# Designing a minibinder against a DUF4160 protein

The site on this DUF4160 domain-containing protein from Pseudomonadota posed a problem of mixed chemistry. Aromatic and aliphatic side chains lay beside strand backbone available for hydrogen bonding, with acidic loops and a few positive charges around them. A helical binder had to cover the greasy patches while giving the polar groups suitable partners. The structures and binding outcomes described here came from a prediction model, not from measurements.

Target sequence: MSPVVFRHRGYRFLFYANEGTPREPPHIHVIKDHIDAKFWLWPDVSLAYNDGFDARIVRKLIPIIEAQRGTIERAWNDFFGEAD

Starting 77-residue minibinder: NRDEKALKEAMEINKKNTKALLKLDKKSKKKAEKLLKKLKKDYKKLIKKFENKKFKREAKRSLRSYVKIIKKFIKSQ

Predicted starting complex, target first:
Amino acid sequence: MSPVVFRHRGYRFLFYANEGTPREPPHIHVIKDHIDAKFWLWPDVSLAYNDGFDARIVRKLIPIIEAQRGTIERAWNDFFGEAD
Amino acid sequence: NRDEKALKEAMEINKKNTKALLKLDKKSKKKAEKLLKKLKKDYKKLIKKFENKKFKREAKRSLRSYVKIIKKFIKSQ
């Protein structure tokens, strides 16, 4: 089961276990209403892909993810077992 | 590692594209059209650099995602 790191206004922010093999850079998936978007955390929060959120929502999600960067990185390291 | 280098390049391209997307809310159909052209060119080159099929598929998905967002923005102007 994929861990939910936090929730905000009905959005779930989570990891998928299979994205540690091969090991990926830290990132976060955002899920709502069966729509999935993936954001890289480094070097800045940036959109990796988006399966259906409109541009306005994507622009709102970026600062939410930035505000939670520390929480996400801590959870990432705990789930996948090391920083890098 | 070839895929690791390609991923770092993808994240730099995504950083620039995200910055450009954040700026589009002010005004600029023409800026959005230029962004669309440039990101298509950048992603076409990037996709070829990946060996791993999963990362190649993800890069193609990323390109489609940015194209869709920017085209919708252009249409809404």
């Amino acid at each position: 089961m994929s861990p939910v790191v936090f929730r905000h206004r009905g959005y779930r922010f989570l990891f998928y276990a299979n994205e540690g093999t091969p090991r990926e850079p830290p990132h976060i998936h955002v899920i709502k209403d069966h729509i999935d978007a993936k954001f890289w955390l480094w070097p800045d929060v940036s959109l990796a892909y988006n399966d259906g959120f409109d541009a306005r929502i994507v622009r709102k999600l970026i600062p939410i993810i930035e505000a939670q960067r520390g929480t996400i990185e801590r959870a990432w390291n705990d789930f996948f077992g090391e920083a890098d | 590692n070839r895929d690791e280098k390609a991923l770092k390049e993808a994240m730099e391209i995504n950083k620039k594209n995200t910055k450009a997307l954040l700026k589009l809310d002010k005004k600029s159909k023409k800026k959005a059209e230029k962004l669309l052209k440039k990101l298509k060119k950048d992603y076409k080159k990037l996709i070829k650099k990946f060996e791993n099929k999963k990362f190649k598929r993800e890069a193609k998905r990323s390109l489609r995602s940015y194209v869709k967002i920017i085209k919708k923005f252009i249409k809404s102007q």

The binder faced the target with its first and third helices. Each trial made one or more replacements in the current lead, initially the starting design, and was judged against it.

Trial 1. Asp25Phe likely disfavored complex formation, and strongly. Asp25, in the binder's first helix, had only grazed the target's Arg59, and the variant could not be placed reliably on the target. Trading a negative charge near arginine for a bulky ring may have been costly, although so faint a contact hardly explained the whole loss.

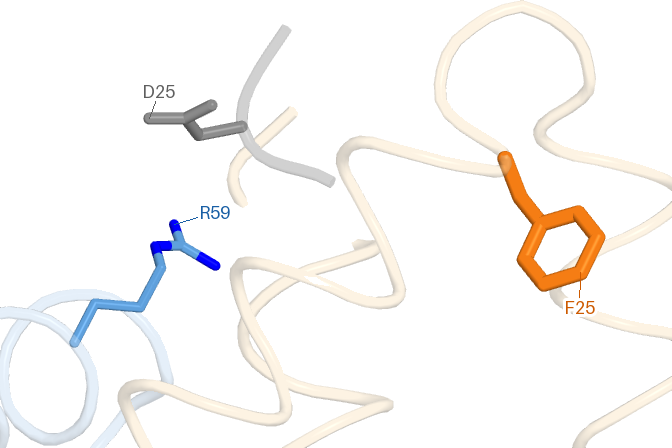
Asp25Phe overlaid on the earlier pose near Arg59, with the old side chain gray, the new one orange and target residues blue. Here and below, any dashes link polar atoms that lie close in one sampled model; the discussion ignores those that don't recur across predictions.

Trial 2. Predicted affinity fell after Lys15Arg and Ile69Arg. In helix 1, Lys15 had rested against the target's Pro43 and formed a salt bridge with Asp44, which Arg15 only brushed. In helix 3, Arg69 exchanged isoleucine's contacts with the target's Asn50 and Ala55 for Tyr49 and a salt bridge to Asp51. The binder adopted a different pose, and neither replacement could be blamed alone.

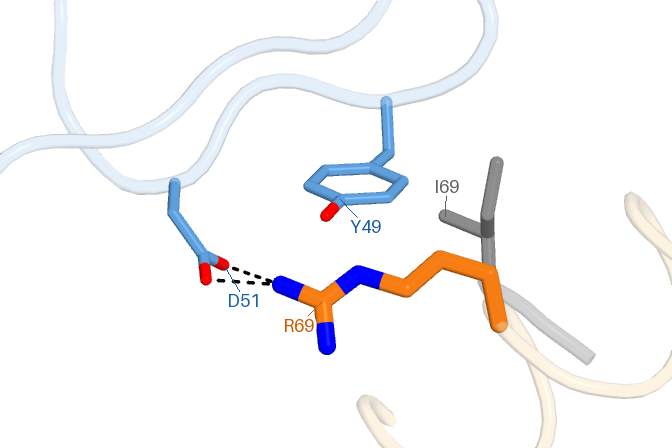
Ile69Arg near the target's Tyr49 and Asp51, with the old binder overlaid on the new pose.

Trial 3. According to the prediction, Met11Gln and Leu35Val made the binder much better at holding the target. Gln11, in helix 1, kept methionine's contacts with the target's Pro25 and Trp40, reached Trp42 and hydrogen-bonded to its backbone. Glutamine offers similar reach with a polar tip, plausibly suiting a spot where rings adjoin free backbone. Position 35, in helix 2, had no lasting target contact before or after, but its contribution was not separated out. Although the binder's Asn14 lost a hydrogen bond to the target's Leu47 backbone, this variant became the current lead.

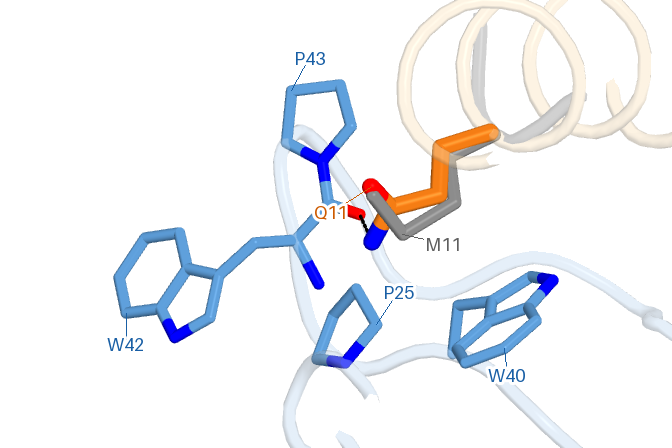
Met11Gln beside the target's Pro25, Trp40, Trp42 and Pro43.

Trial 4. The Lys75Ala variant's predicted affinity was roughly maintained. Neither side chain at this position near the end of helix 3 consistently reached the target. A salt bridge appeared between the binder's Asp25 and the target's Arg59 without evident benefit, and the replacement was not kept.

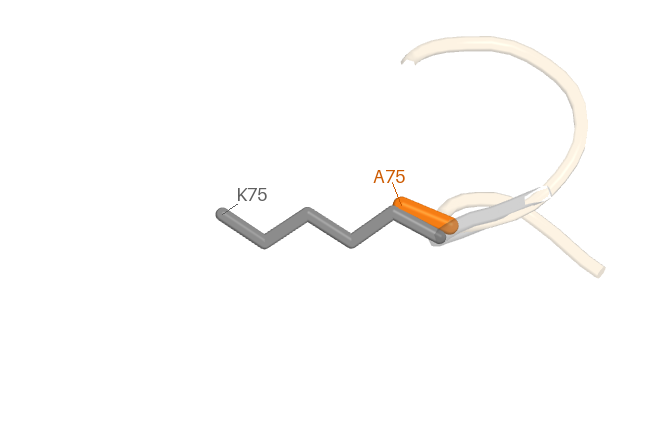
Lys75Ala, with no target residue close enough to draw.

Trial 5. Leu21Asp likely worked heavily against complex formation. Leu21, in helix 1, had lightly touched the target's Leu47 and Arg59, and with aspartate no dependable pose emerged. A nearby arginine might seem to invite an acid, but a short, charged group was probably a poor match for the neighboring leucine.

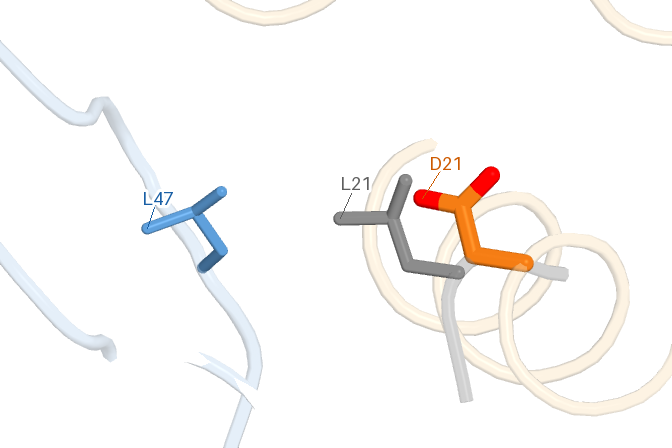
Leu21Asp overlaid on the earlier pose beside the target's Leu47.

Trial 6. After Thr18Leu and Tyr66Trp, predicted affinity dropped sharply. The binder's Thr18 and Tyr66 had both hydrogen-bonded to the backbone of the target's Leu47, from helices 1 and 3 respectively. The variant had no trustworthy pose. Removing both hydroxyls while adding bulk plausibly spoiled the fit against this strand, though either replacement might have done most of the damage.

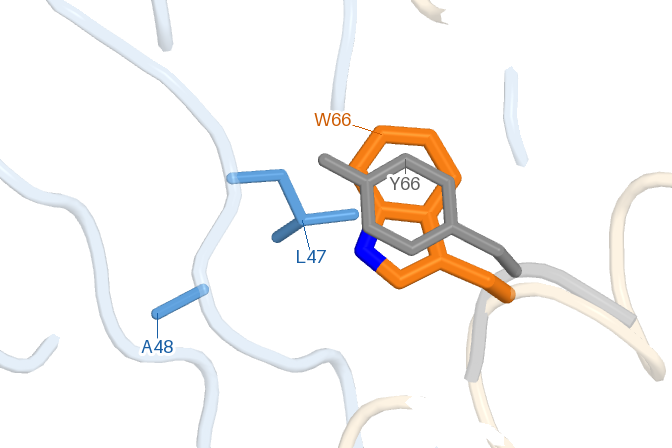
Tyr66Trp overlaid on the earlier pose near the target's Leu47 and Ala48.

Trial 7. The prediction was that Glu58Asp made the binder better at holding the target. Like glutamate, Asp58 in helix 3 formed a salt bridge with the target's Lys38 and lay against Tyr49, still near the like charges of Glu19 and Glu24. Meanwhile, the binder's Lys54 gained a salt bridge to Glu19, and its Leu21 settled against the target's Arg59. The shorter acid may have let this crowded cluster of charges arrange itself better. The variant became the current lead, retaining Gln11 and Val35.

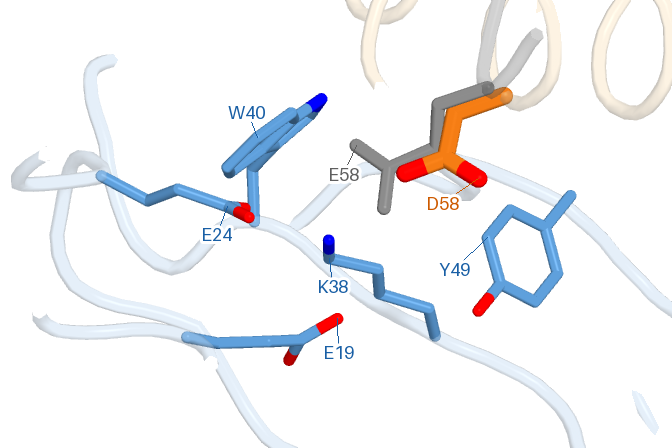
Glu58Asp among the target's Glu19, Glu24, Lys38, Trp40 and Tyr49.

Trial 8. The variant with Leu22Ile and Arg61Gln showed a large decrease in computed affinity. Ile22, in helix 1, preserved leucine's contacts with the target's Arg59 and Ile62. Gln61, in helix 3, still touched the target's Tyr49 but lacked arginine's hydrogen bond to it and salt bridge to Asp51. Those losses suggested a cause, although the replacements were not tested separately. The current lead stood.

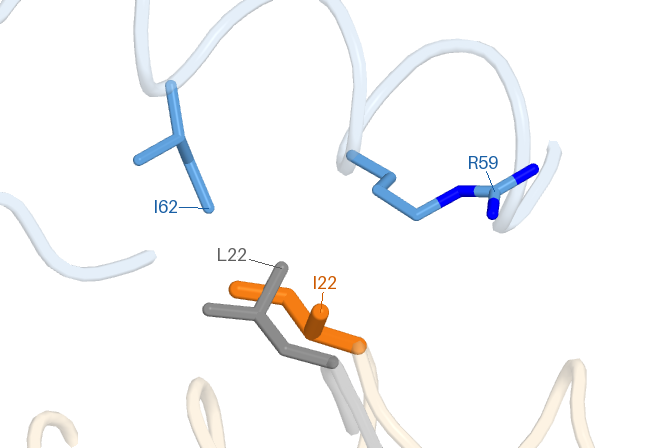
Leu22Ile beside the target's Arg59 and Ile62.

Trial 9. Ile69Thr likely disfavored complex formation. The binder's Ile69 had only skimmed the target's Leu47, Asn50 and Ala55, whereas threonine hydrogen-bonded to Asn50 and nestled against Ala55. Other hydrogen bonds appeared too, but the binder's Leu7, Leu21 and Asp58 lost contacts with the target's Pro25, Arg59 and Tyr49, respectively. Extra polar bonds apparently did not compensate for the lost packing.

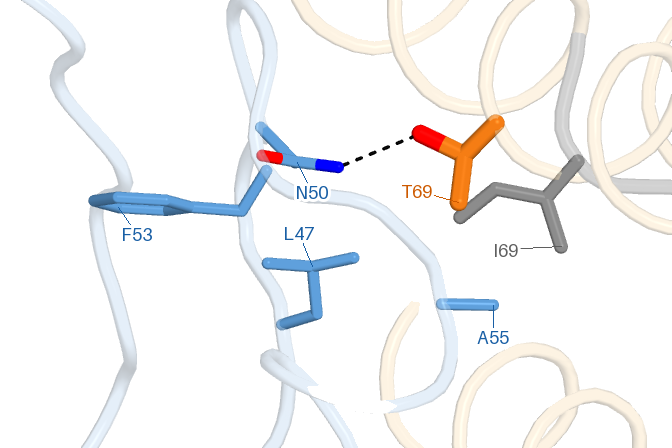
Ile69Thr near the target's Leu47, Asn50, Phe53 and Ala55.

Trial 10. Modelled affinity after Thr18Lys and Phe55His was far lower. The binder's Thr18 had touched the target's Ser46 and bonded to the Leu47 backbone, while Phe55, in helix 3, had covered the target's Pro22 and Glu24. No convincing complex was found. A long lysine may not have fitted against the strand, or histidine may have covered proline less well; the pairing left this open.

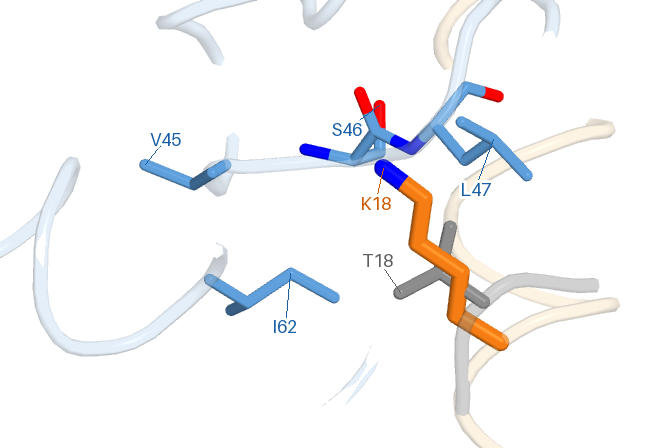
Thr18Lys overlaid on the earlier pose near the target's Val45, Ser46, Leu47 and Ile62.

Trial 11. According to the prediction, Lys54Tyr left the binder much worse at holding the target. Lys54, in helix 3, had formed salt bridges with the target's Glu19 and Glu24, despite the nearby positive Lys38. Tyrosine touched Pro22 and hydrogen-bonded to Glu24, but could not offset the acids' charge, which probably mattered with the binder's Asp58 so close. The binder's Leu7 and Gln11 also lost contact with the target's Trp40.

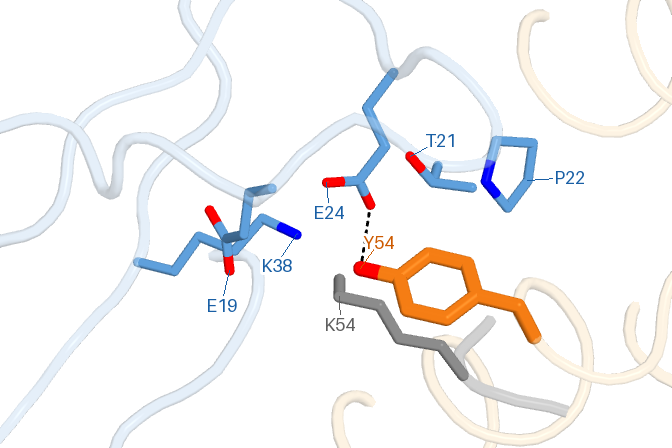
Lys54Tyr near the target's Glu19, Thr21, Pro22, Glu24 and Lys38.

Trial 12. The Leu7Asp variant's predicted affinity decreased steeply. Leu7, early in helix 1, had leaned on the target's Pro25 and Trp40, while aspartate merely brushed Thr21. The pose shifted, and the binder's Gln11 lost its hold on the same rings and the Trp42 backbone. This nonpolar patch probably could not repay the cost of stripping water from a carboxylate.

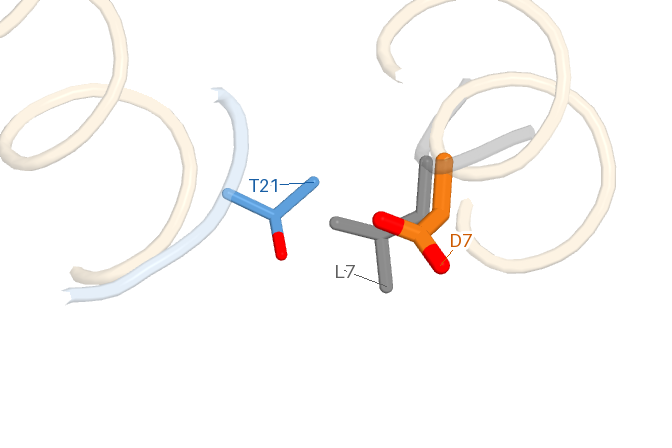
Leu7Asp near the target's Thr21, with the old binder overlaid on the new pose.

Trial 13. Leu7Met likely made complex formation less favorable. Methionine kept leucine's contacts with the target's Pro25 and Trp40, though the binder's Asn14 slipped off the target's Leu47. The loss was smaller than with aspartate, suggesting that nonpolar character mattered here and that leucine's branched shape fitted better.

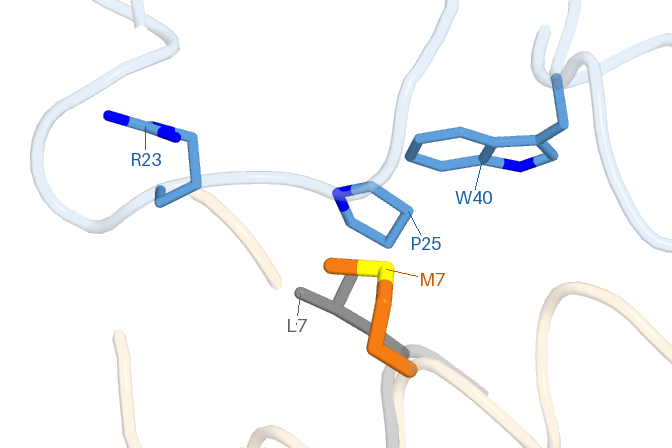
Leu7Met beside the target's Arg23, Pro25 and Trp40.

Trial 14. Affinity after Arg61Tyr and Ser62Phe was predicted to be greatly reduced. In helix 3, Arg61 had engaged the target's Tyr49 and Asp51, and Ser62 had hydrogen-bonded to the Ala48 backbone. The binder moved to another pose, with Tyr61 against the target's Glu24 and Pro25, and Phe62 against Pro25, Trp40 and Trp42. Together, the rings apparently found greasy surface at the expense of more valuable polar bonds.

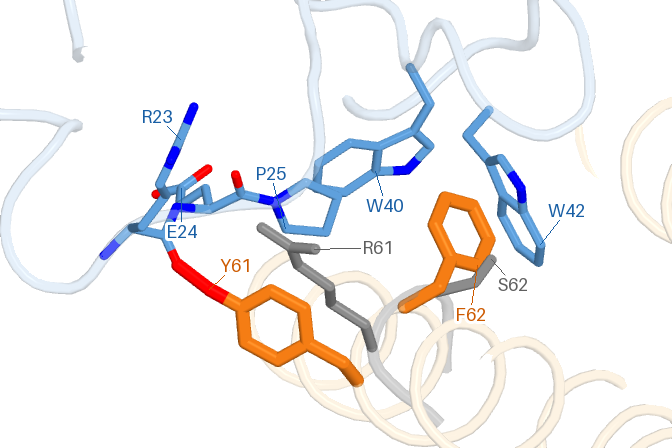
Arg61Tyr and Ser62Phe near the target's Arg23, Glu24, Pro25, Trp40 and Trp42, with the old binder overlaid on the new pose.

Trial 15. In the model, Gln11Arg and Ser65Asp made the binder far worse at holding the target. The binder's Gln11 and Ser65 had hydrogen-bonded to the target's backbone at Trp42 and Asn50, respectively, and the variant's placement was too uncertain to interpret. Both replacements put charges into close-fitting neutral positions, and either could have been responsible.

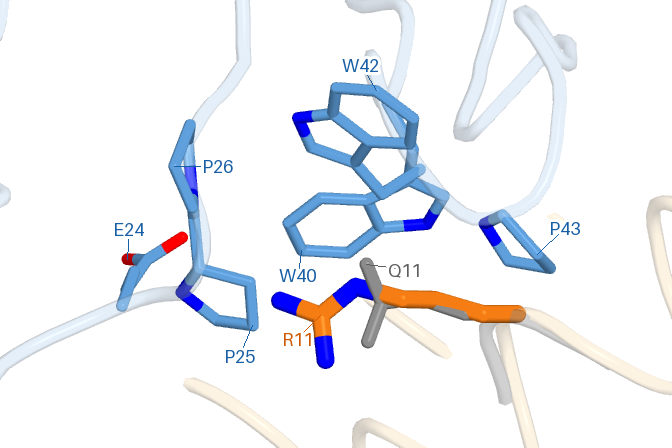
Gln11Arg overlaid on the earlier pose near the target's Glu24, Pro25, Pro26, Trp40, Trp42 and Pro43.

Trial 16. The Lys15Tyr variant's computed affinity stayed about level. Tyrosine still lay against the target's Pro43 and Asp44 but gave up the salt bridge, while the binder's Asn14 gained a hydrogen bond to the target's Trp40. The bridge therefore seemed dispensable, or was compensated for. The current lead was retained.

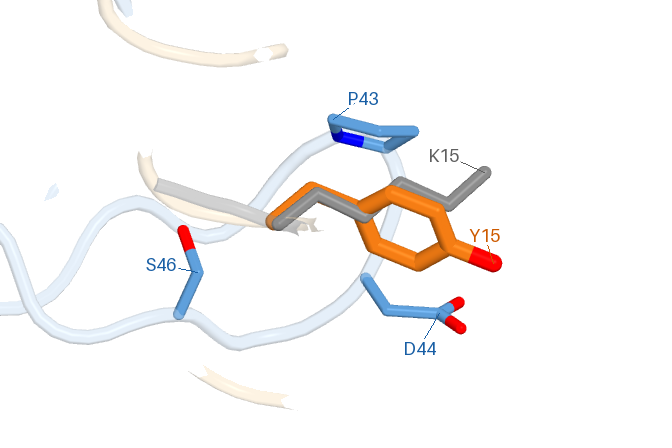
Lys15Tyr beside the target's Pro43, Asp44 and Ser46.

Trial 17. Leu21Tyr likely hindered complex formation considerably. Where the binder's leucine had rested on the target's Arg59, tyrosine reached Leu47, Asp54, Ala55 and Val58 and hydrogen-bonded to the backbone of Phe53 and Ala55. However, the binder's Leu7 lost the target's Trp40, and Asp58 lost Tyr49. Accommodating the ring may have unseated distant parts of the interface, and the replacement was dropped.

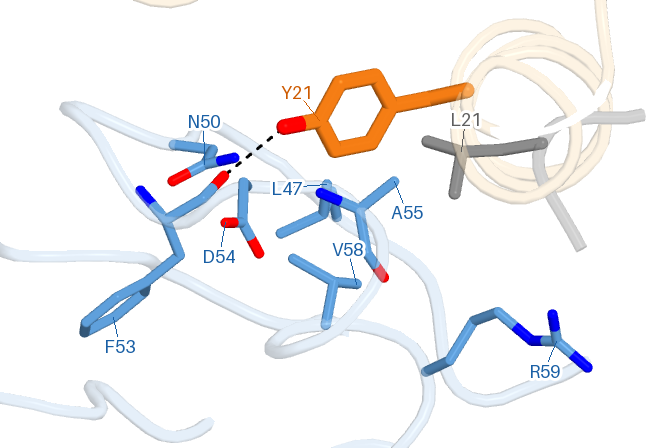
Leu21Tyr among the target's Leu47, Asn50, Phe53, Asp54, Ala55, Val58 and Arg59.

The best design overall came from trial 7 and carried Met11Gln, Leu35Val and Glu58Asp. It was predicted to bind far better than the starting design, with a confidently modelled interface.

Final sequence: NRDEKALKEAQEINKKNTKALLKLDKKSKKKAEKVLKKLKKDYKKLIKKFENKKFKRDAKRSLRSYVKIIKKFIKSQ

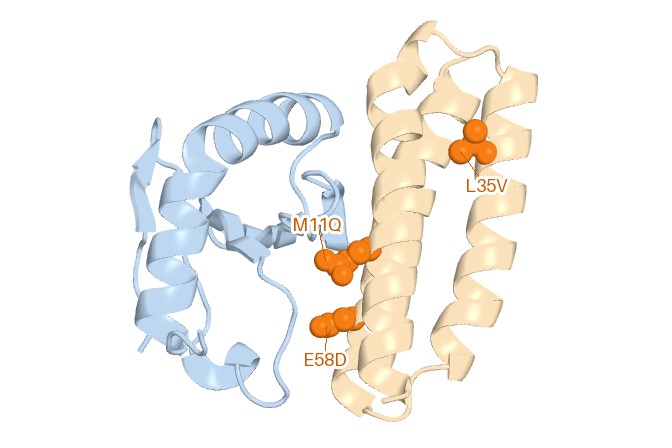
The final complex, with the target pale blue, the binder pale orange and side chains that differ from the start as orange spheres.

For this target, the predictions favored leucine at binder position 7 against the target's Pro25 and Trp40, with glutamine at 11 reaching the Trp42 backbone. Leucine also suited position 21, beside the target's Arg59, better than an acid or a large ring. Among the charges, they favored the binder's Lys54 between the target's Glu19 and Glu24, and a short acid at 58 facing the target's Lys38.

The favored design also kept the binder's Thr18, Ser62, Ser65 and Tyr66 as neutral hydrogen-bonding partners for the target's backbone from Leu47 to Asn50. Its Arg61 met the target's Tyr49 and Asp51, and its Phe55 covered Pro22, though these positions were only changed in pairs. Binder positions 15 and 75 showed some tolerance. The predictions argued against acids at 7 or 21, polar residues at 69, added bulk along the strand, and gaining local contacts at the expense of the rest of the interface.